# Designing a minibinder against ribosomal protein uL29

The target is large ribosomal subunit protein uL29 from the Terrabacteria group.

Target sequence: MNAREIREKSNEEILDEIEDLKEALFKLRLQKSSGQLENENVIKQTRHDIARCNTVLRERQLANEQVAEKGSSDA

Starting binder sequence: SEYSEEEEDEIFIEGFSIITIAAIAGDPELGVRLLLEEGIDPDGVEFDADEIAKVYLEDKGDDSEESIEKMKEFIELIVKRAKELLNQ

Structure prediction before any mutation:
Amino acid sequence: MNAREIREKSNEEILDEIEDLKEALFKLRLQKSSGQLENENVIKQTRHDIARCNTVLRERQLANEQVAEKGSSDA
Amino acid sequence: SEYSEEEEDEIFIEGFSIITIAAIAGDPELGVRLLLEEGIDPDGVEFDADEIAKVYLEDKGDDSEESIEKMKEFIELIVKRAKELLNQ
Repeated sequence: MNAREIREKSNEEILDEIEDLKEALFKLRLQKSSGQLENENVIKQTRHDIARCNTVLRERQLANEQVAEKGSSDA
Repeated sequence: SEYSEEEEDEIFIEGFSIITIAAIAGDPELGVRLLLEEGIDPDGVEFDADEIAKVYLEDKGDDSEESIEKMKEFIELIVKRAKELLNQ
């Protein structure tokens, strides 16, 4: 999943994706701890996808905070 | 070190985001400010620096060792400055 695809999603859609990815990450860690995980790179890829999604949300949050602070200061 | 796996994941996730935002802006001081404001442990970001750099550059289609090292230097500058401010 690349950043352009993520940026086309709403915040709600991105939050849903992050929840799904975090659930998947938790299950992968359980599989690893029980010796059932064949490909440990999936844990890293899942964490990377969460980080990409989080980056888009944080960029949007910072943009909104700058607008709110500026409007507040002008008032 | 002192963190659970879940806490280490959160440090990576937030650290990656902060570093990426600072790198796109070309503004390491923005990265310093965001780390301090969000309370992200700079030692954790330093530990993750190689992974952060590789993922950031992978997303740009760049896997060169030179670019990875330059990105790690950018991260290290931010981490060093954040640590200095935390010790004041």

All structures and binding outcomes described here come from computational prediction rather than measurement.

## Round 1: D27→S

If we introduce D27→S into the starting binder, we see tighter predicted binding. The mutation removes a negative charge from a loop, but neither aspartate nor serine makes a lasting contact with the target, so the contacts do not explain the gain. This variant becomes the current lead.

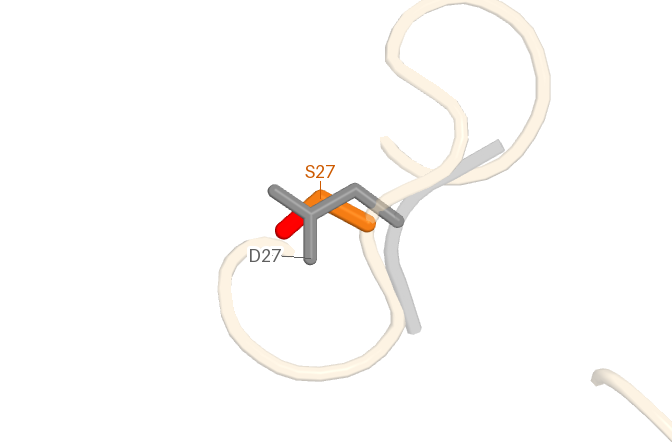
The binder's D27→S site has no target residue near enough to draw; close-ups show the old side chain in gray, the new one in orange and target residues in blue. Only one of the repeated predictions is pictured each time, with dashes for its possible hydrogen bonds; a bond that most other predictions lack is treated as absent in the text.

## Round 2: I13→L and D59→E

Swapped into the current lead, I13→L and D59→E severely impair predicted binding. In helix 1, I13 lies against target I50, A51 and N54, whereas leucine reaches only I50. Binder E14 and S17 also lose their hydrogen bonds to target N54. In helix 3, E59 preserves the salt bridge to target R52. Leucine's different branching may fit poorly, although the pair does not separate the two effects. Both mutations are discarded.

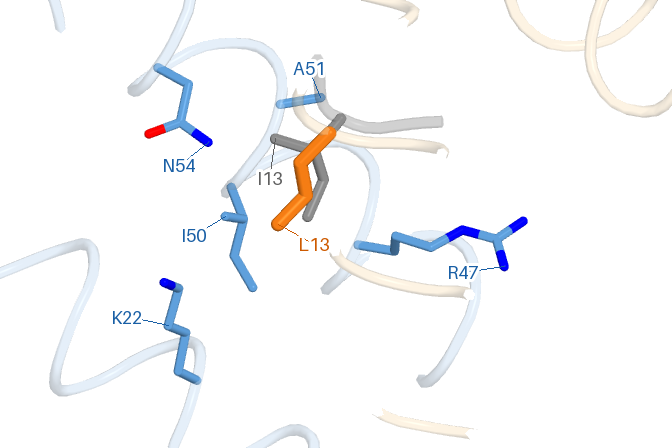
Binder I13→L is shown with target K22, R47, I50, A51 and N54.

## Round 3: F12→L

The predicted effect of F12→L on binding is strongly unfavorable. The ring of F12, in helix 1, rests against target R47, H48 and A51, while leucine retains only R47. Binder E14 also loses its links to target N54 and R58. A broad, flat ring probably covers this patch in a way that a smaller aliphatic group cannot. F12 stays.

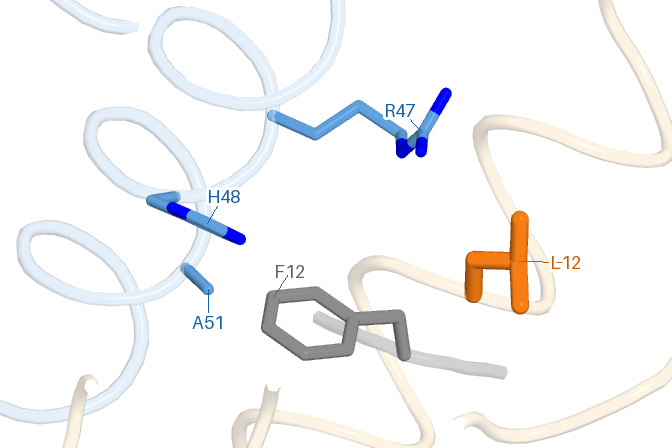
Binder F12→L is shown with target R47, H48 and A51.

## Round 4: S17→A

Carrying S17→A, the binder is essentially unchanged in predicted binding. S17, in helix 1, hydrogen-bonds to target N54 and T55, including the T55 backbone. Alanine gives up these bonds but still sits against T55, which binder F16 now touches too. The hydrogen bonds apparently add little, perhaps because water serves these polar groups about as well. The current lead is kept.

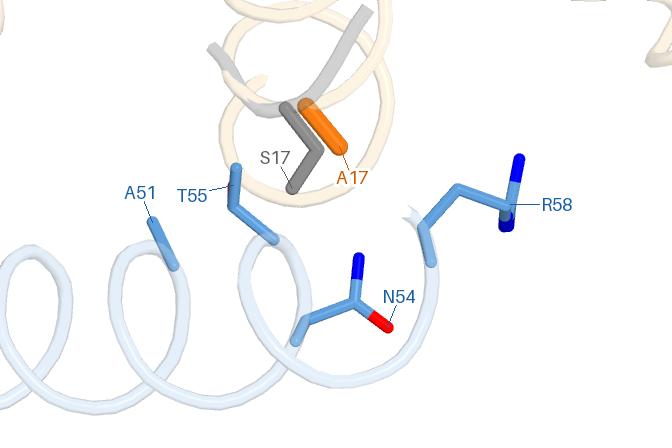
Binder S17→A is shown with target A51, N54, T55 and R58.

## Round 5: D9→G and E58→W

Introducing D9→G with E58→W gives much looser predicted binding, and the binder can no longer be placed reliably on the target. In the current lead, D9 in helix 1 forms salt bridges with target R29 and R47, while E58 in helix 3 only grazes target R52. Glycine removes the bridging carboxylate and tends to destabilize helices, and tryptophan adds considerable bulk. Either could be responsible, and neither is kept.

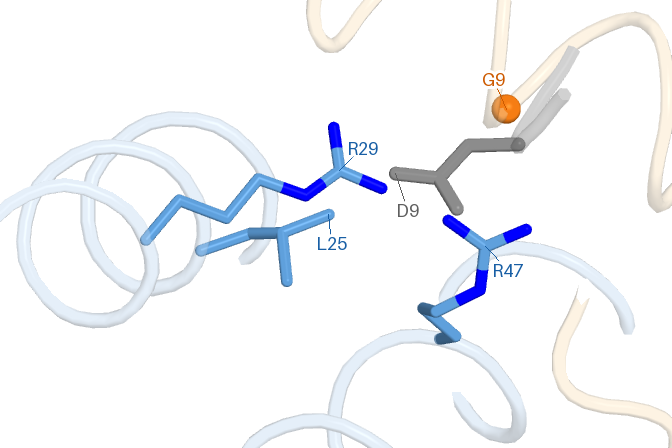
Binder D9→G is shown with target L25, R29 and R47.

## Round 6: I13→E

Placed in the current lead, I13→E impairs predicted binding. Glutamate still touches target I50 and A51 but loses N54, as do the hydrogen bonds from binder E14 and S17. A new salt bridge between binder E58 and target R52 does not make up the difference. The likely problem is a charge set against nonpolar side chains, where it sheds water without gaining a partner. I13 stays.

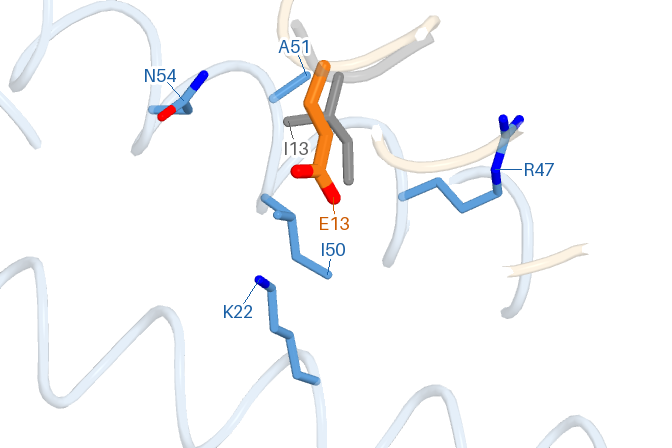
Binder I13→E is shown with target K22, R47, I50, A51 and N54.

## Round 7: V55→I and E58→Y

For V55→I with E58→Y, the predicted effect on binding is strongly unfavorable. Both positions lie in helix 3. Isoleucine touches target H48 just as valine does, and tyrosine loses only the glancing contact of E58 with target R52. These small differences do not account for so large a drop. The pair is dropped.

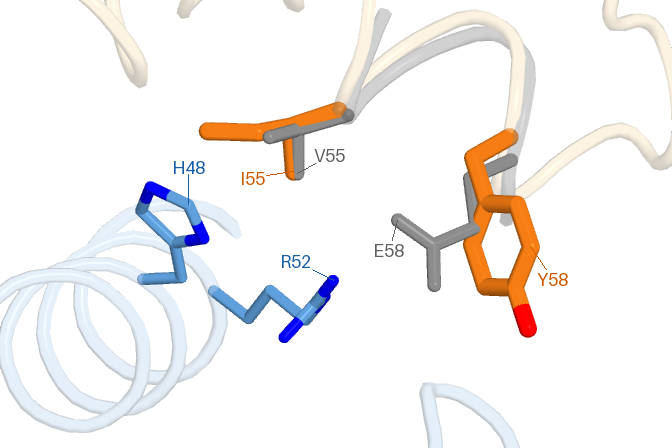
Binder V55→I and E58→Y are shown with target H48 and R52.

## Round 8: E5→Q and E58→D

With E5→Q and E58→D, the binder matches the current lead in predicted binding. Near the start of helix 1, glutamine stays against target R29 but cannot form the salt bridge that E5 makes there. D58 brushes target R52 much as E58 does. The charge at position 5 seems dispensable, possibly because binder D9 also pairs with R29. The current lead stands.

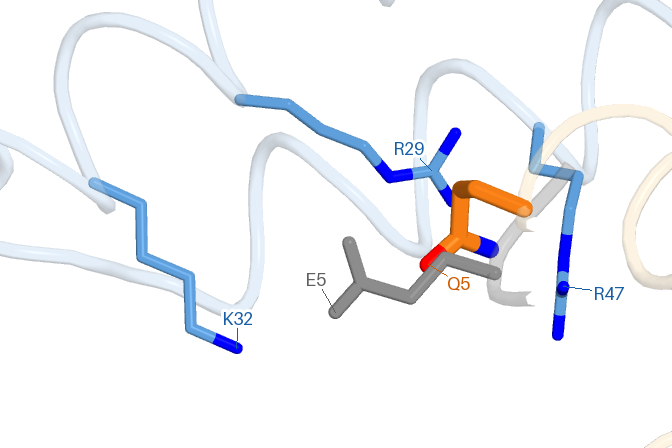
Binder E5→Q is shown with target R29, K32 and R47.

## Round 9: F12→Y

If we introduce F12→Y, the model predicts looser binding. Tyrosine meets the same target residues as phenylalanine, namely R47, H48 and A51, so no lost contact explains the result. Its added hydroxyl may crowd the site or be partly buried without a hydrogen-bond partner. Being aromatic is evidently not sufficient here, and F12 is retained.

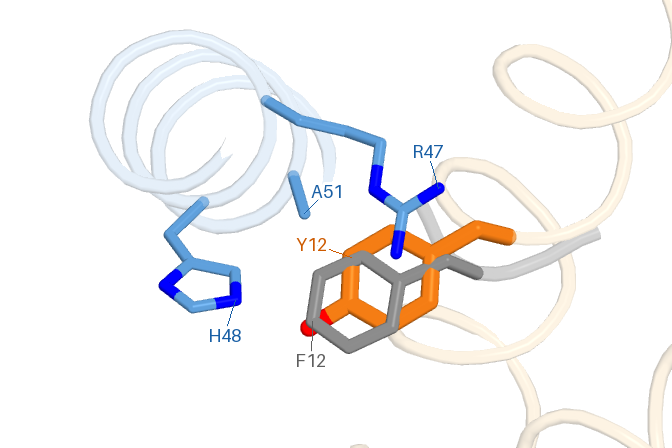
Binder F12→Y is shown with target R47, H48 and A51.

## Round 10: F16→W and S17→Q

Swapped in together, F16→W and S17→Q sharply weaken predicted binding and leave the binder's placement uncertain. In the current lead, these helix 1 neighbors sit close to the target, F16 against A51 and S17 against N54 and T55. Both replacements are larger and may hold the helices apart, though we cannot tell which matters more. Neither is carried forward.

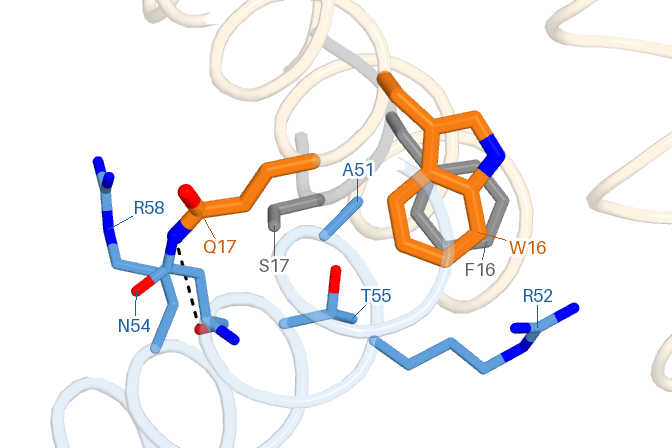
Binder F16→W and S17→Q are shown with target A51, R52, N54, T55 and R58.

## Round 11: E5→Y and D9→Y

The computed effect of E5→Y with D9→Y is highly unfavorable for binding, and no dependable arrangement of the complex emerges. The original acids, a helical turn apart, both pair with target R29, and D9 also pairs with R47. Tyrosines can stack with arginines but cannot balance their charge. Lost charge, added bulk or both may explain the result. The acids stay.

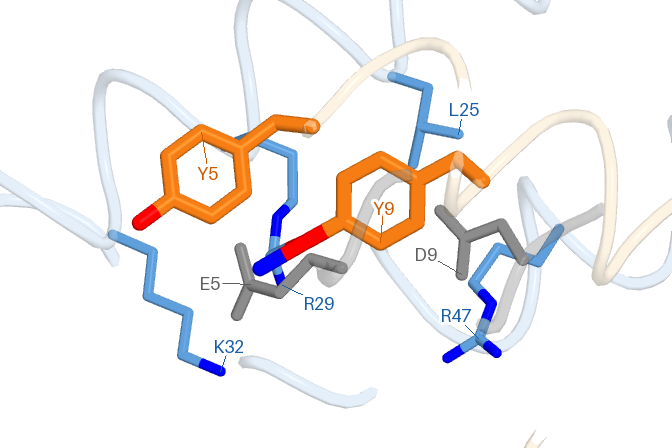
Binder D9→Y and E5→Y are shown with target L25, R29, K32 and R47.

## Round 12: I24→M and D48→L

Carrying I24→M and D48→L, the binder improves on the current lead in predicted binding. M24, in helix 1, skims target E59 as isoleucine does. In helix 3, D48 has no persistent target contact, while leucine lightly touches target R47. Elsewhere, binder E8 gains a salt bridge to target R47, and binder F16 meets target R52.

The benefit may therefore be indirect, arising from a subtle adjustment of neighboring side chains. This round alone cannot assign it to either mutation. Both join S27 in the new current lead.

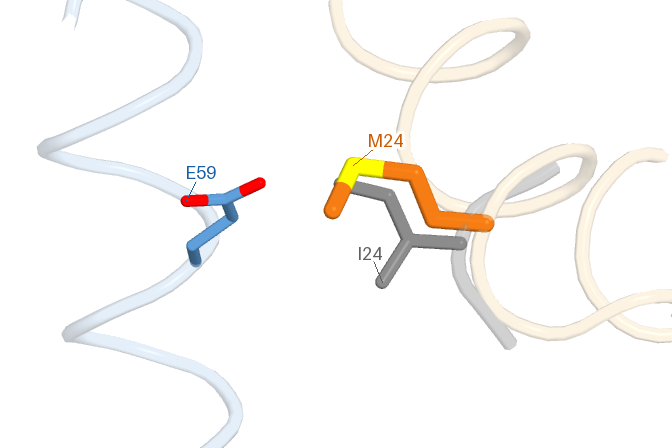
Binder I24→M is shown with target E59.

## Round 13: D9→V and I13→M

When we introduce D9→V and I13→M, we see looser predicted binding. Valine lies against target L25 and R47 but forfeits the salt bridges to R29 and R47. Methionine preserves the contacts of I13 with target I50, A51 and N54. The missing carboxylate is the more obvious suspect, although a cost from the more flexible methionine cannot be excluded. The pair is set aside.

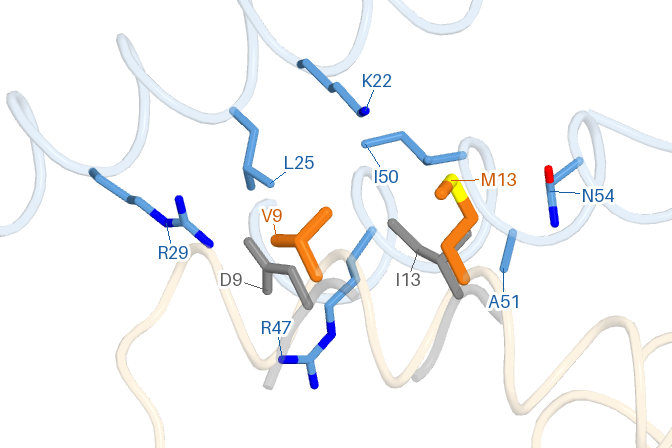
Binder I13→M and D9→V are shown with target K22, L25, R29, R47, I50, A51 and N54.

## Round 14: L34→S

Swapped into the current lead, L34→S does not appreciably alter predicted binding. In helix 2, a nonpolar contact with target L62 gives way to a hydrogen bond with target R58. That arginine also gains a contact with binder I18 and loses its salt bridge to binder E14. The gains and losses seem to balance, suggesting an adaptable edge of the interface. L34 is kept.

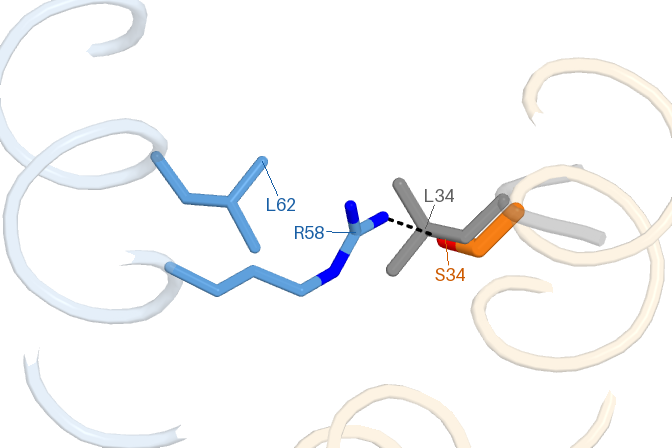
Binder L34→S is shown with target R58 and L62.

## Round 15: E58→K

The predicted effect of E58→K on binding is neutral. Glutamate makes only marginal contact with target R52, and lysine makes no sustained target contact. Reversing a charge near an arginine might seem costly, but a flexible surface side chain can presumably turn toward solvent. The current lead is unchanged.

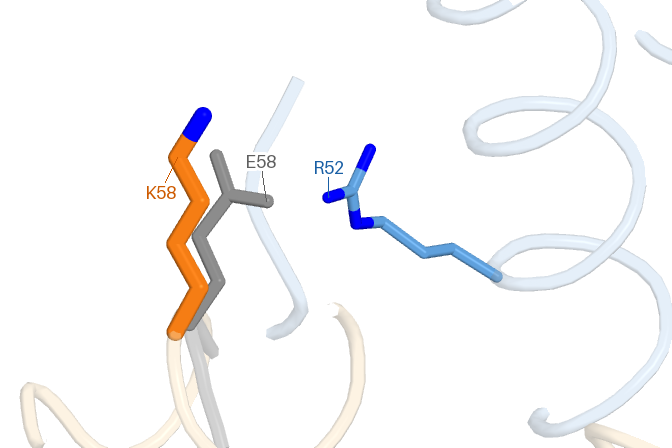
Binder E58→K is shown with target R52.

## Round 16: S17→G

Carrying S17→G, the binder is about level with the current lead in predicted binding. Glycine loses the hydrogen bonds to target N54 and T55 and only brushes T55 and R58, while binder I18 gains contact with target R58. As with alanine in round 4, a small residue appears to suffice without a hydroxyl. With no gain predicted, S17 stays.

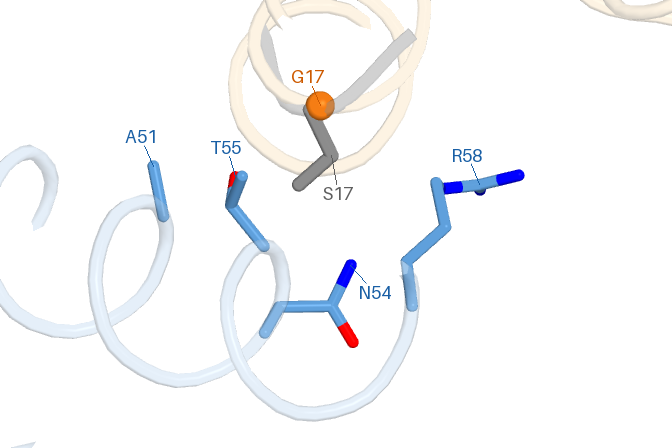
Binder S17→G is shown with target A51, N54, T55 and R58.

## Round 17: F12→Y and L48→Q

If we introduce F12→Y with L48→Q, predicted binding becomes much looser. Tyrosine keeps target R47 and H48 but now loses A51. Glutamine grazes target R47 as leucine does, yet the salt bridge from binder E8 to that arginine disappears. F12→Y alone is less damaging in round 9, which hints that L48→Q adds to the loss, although the backgrounds differ. Neither mutation is adopted.

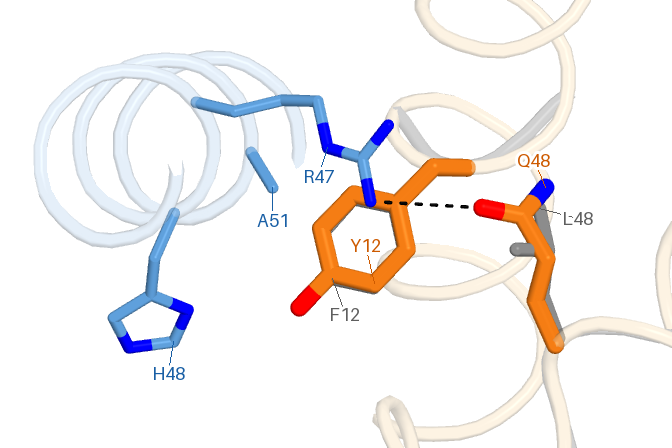
Binder F12→Y and L48→Q are shown with target R47, H48 and A51.

## Round 18: M24→I and S27→D

Applied to the current lead, M24→I and S27→D leave predicted binding about the same. Position 24 still skims target E59, and position 27 still has no lasting contact. These reversions leave D48→L as the only difference from the starting binder, pointing to L48 as the main source of improvement. The advantage of S27 in round 1 is not evident in this setting. The current lead retains M24 and S27.

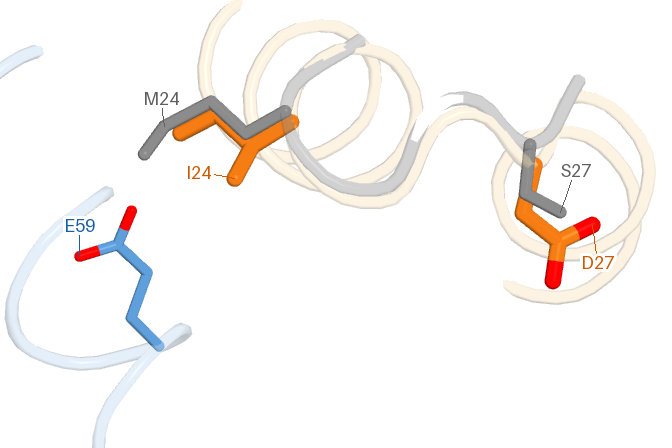
Binder M24→I and S27→D are shown with target E59.

## Round 19: F12→N

The effect of F12→N on modelled binding is strongly unfavorable. Asparagine touches target R47 but loses H48 and A51, and binder D59 no longer lies against target R52. A short, polar side chain probably leaves this patch poorly covered. Together with leucine and tyrosine, it suggests that the site favors both the shape and the nonpolar character of phenylalanine. F12 stays.

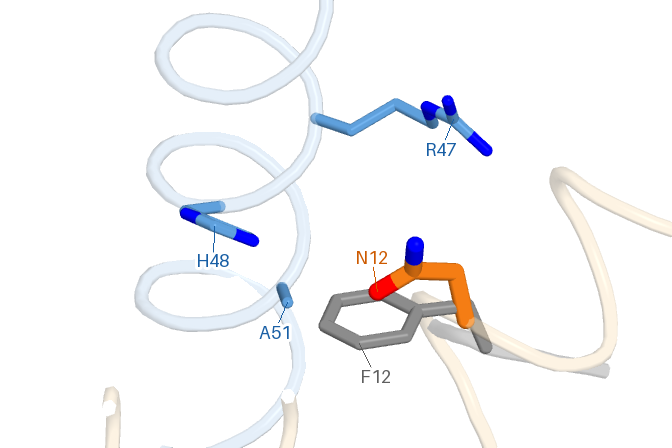
Binder F12→N is shown with target R47, H48 and A51.

## The resulting design

The best design overall is the lead from round 12, carrying I24→M, D27→S and D48→L. It is predicted to bind far better than the starting binder, and its interface is modelled with confidence.

Final binder sequence: SEYSEEEEDEIFIEGFSIITIAAMAGSPELGVRLLLEEGIDPDGVEFLADEIAKVYLEDKGDDSEESIEKMKEFIELIVKRAKELLNQ

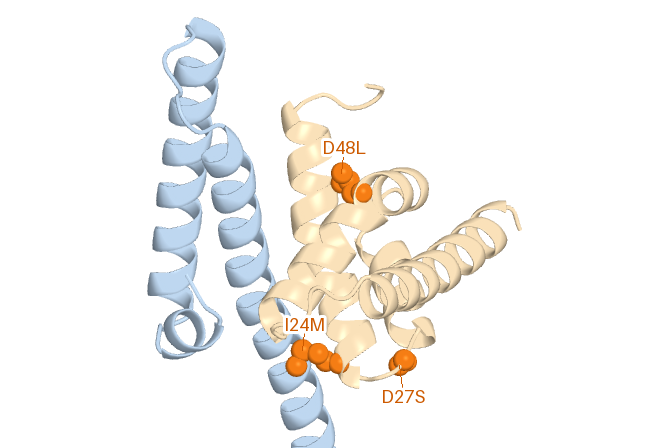
The final complex is shown with the target in pale blue, the binder in pale orange and the side chains that differ from the start as orange spheres.

## What this target asks of a binder

The predictions favor a nonpolar center on binder helix 1, where F12, I13 and F16 gather around target A51. Position 12 has the clearest requirement, with phenylalanine preferred to leucine, asparagine and tyrosine. Position 13 favors isoleucine over glutamate beside target I50, while leucine and methionine appear only in unfavorable pairs. At position 17, a small residue is enough, whether serine, alanine or glycine.

Around this center, the modelled interface pairs acids with target arginines: binder D9 with R29 and R47, E8 and E51 with R47, D59 with R52, and E14 and E38 with R58. D9 looks worth preserving, since every variant replacing it fares worse, though each carries a second mutation. Leucine is favored at binder position 48, near target R47, despite making little direct contact. Binder positions 5, 24, 27, 34 and 58 accept some variation.

The predictions argue against shrinking F12 or adding polarity at positions 12 and 13. They also advise caution with bulk, since the pairs that enlarge positions 5 and 9, enlarge positions 16 and 17, or put an aromatic ring at position 58 all bring large losses in predicted binding.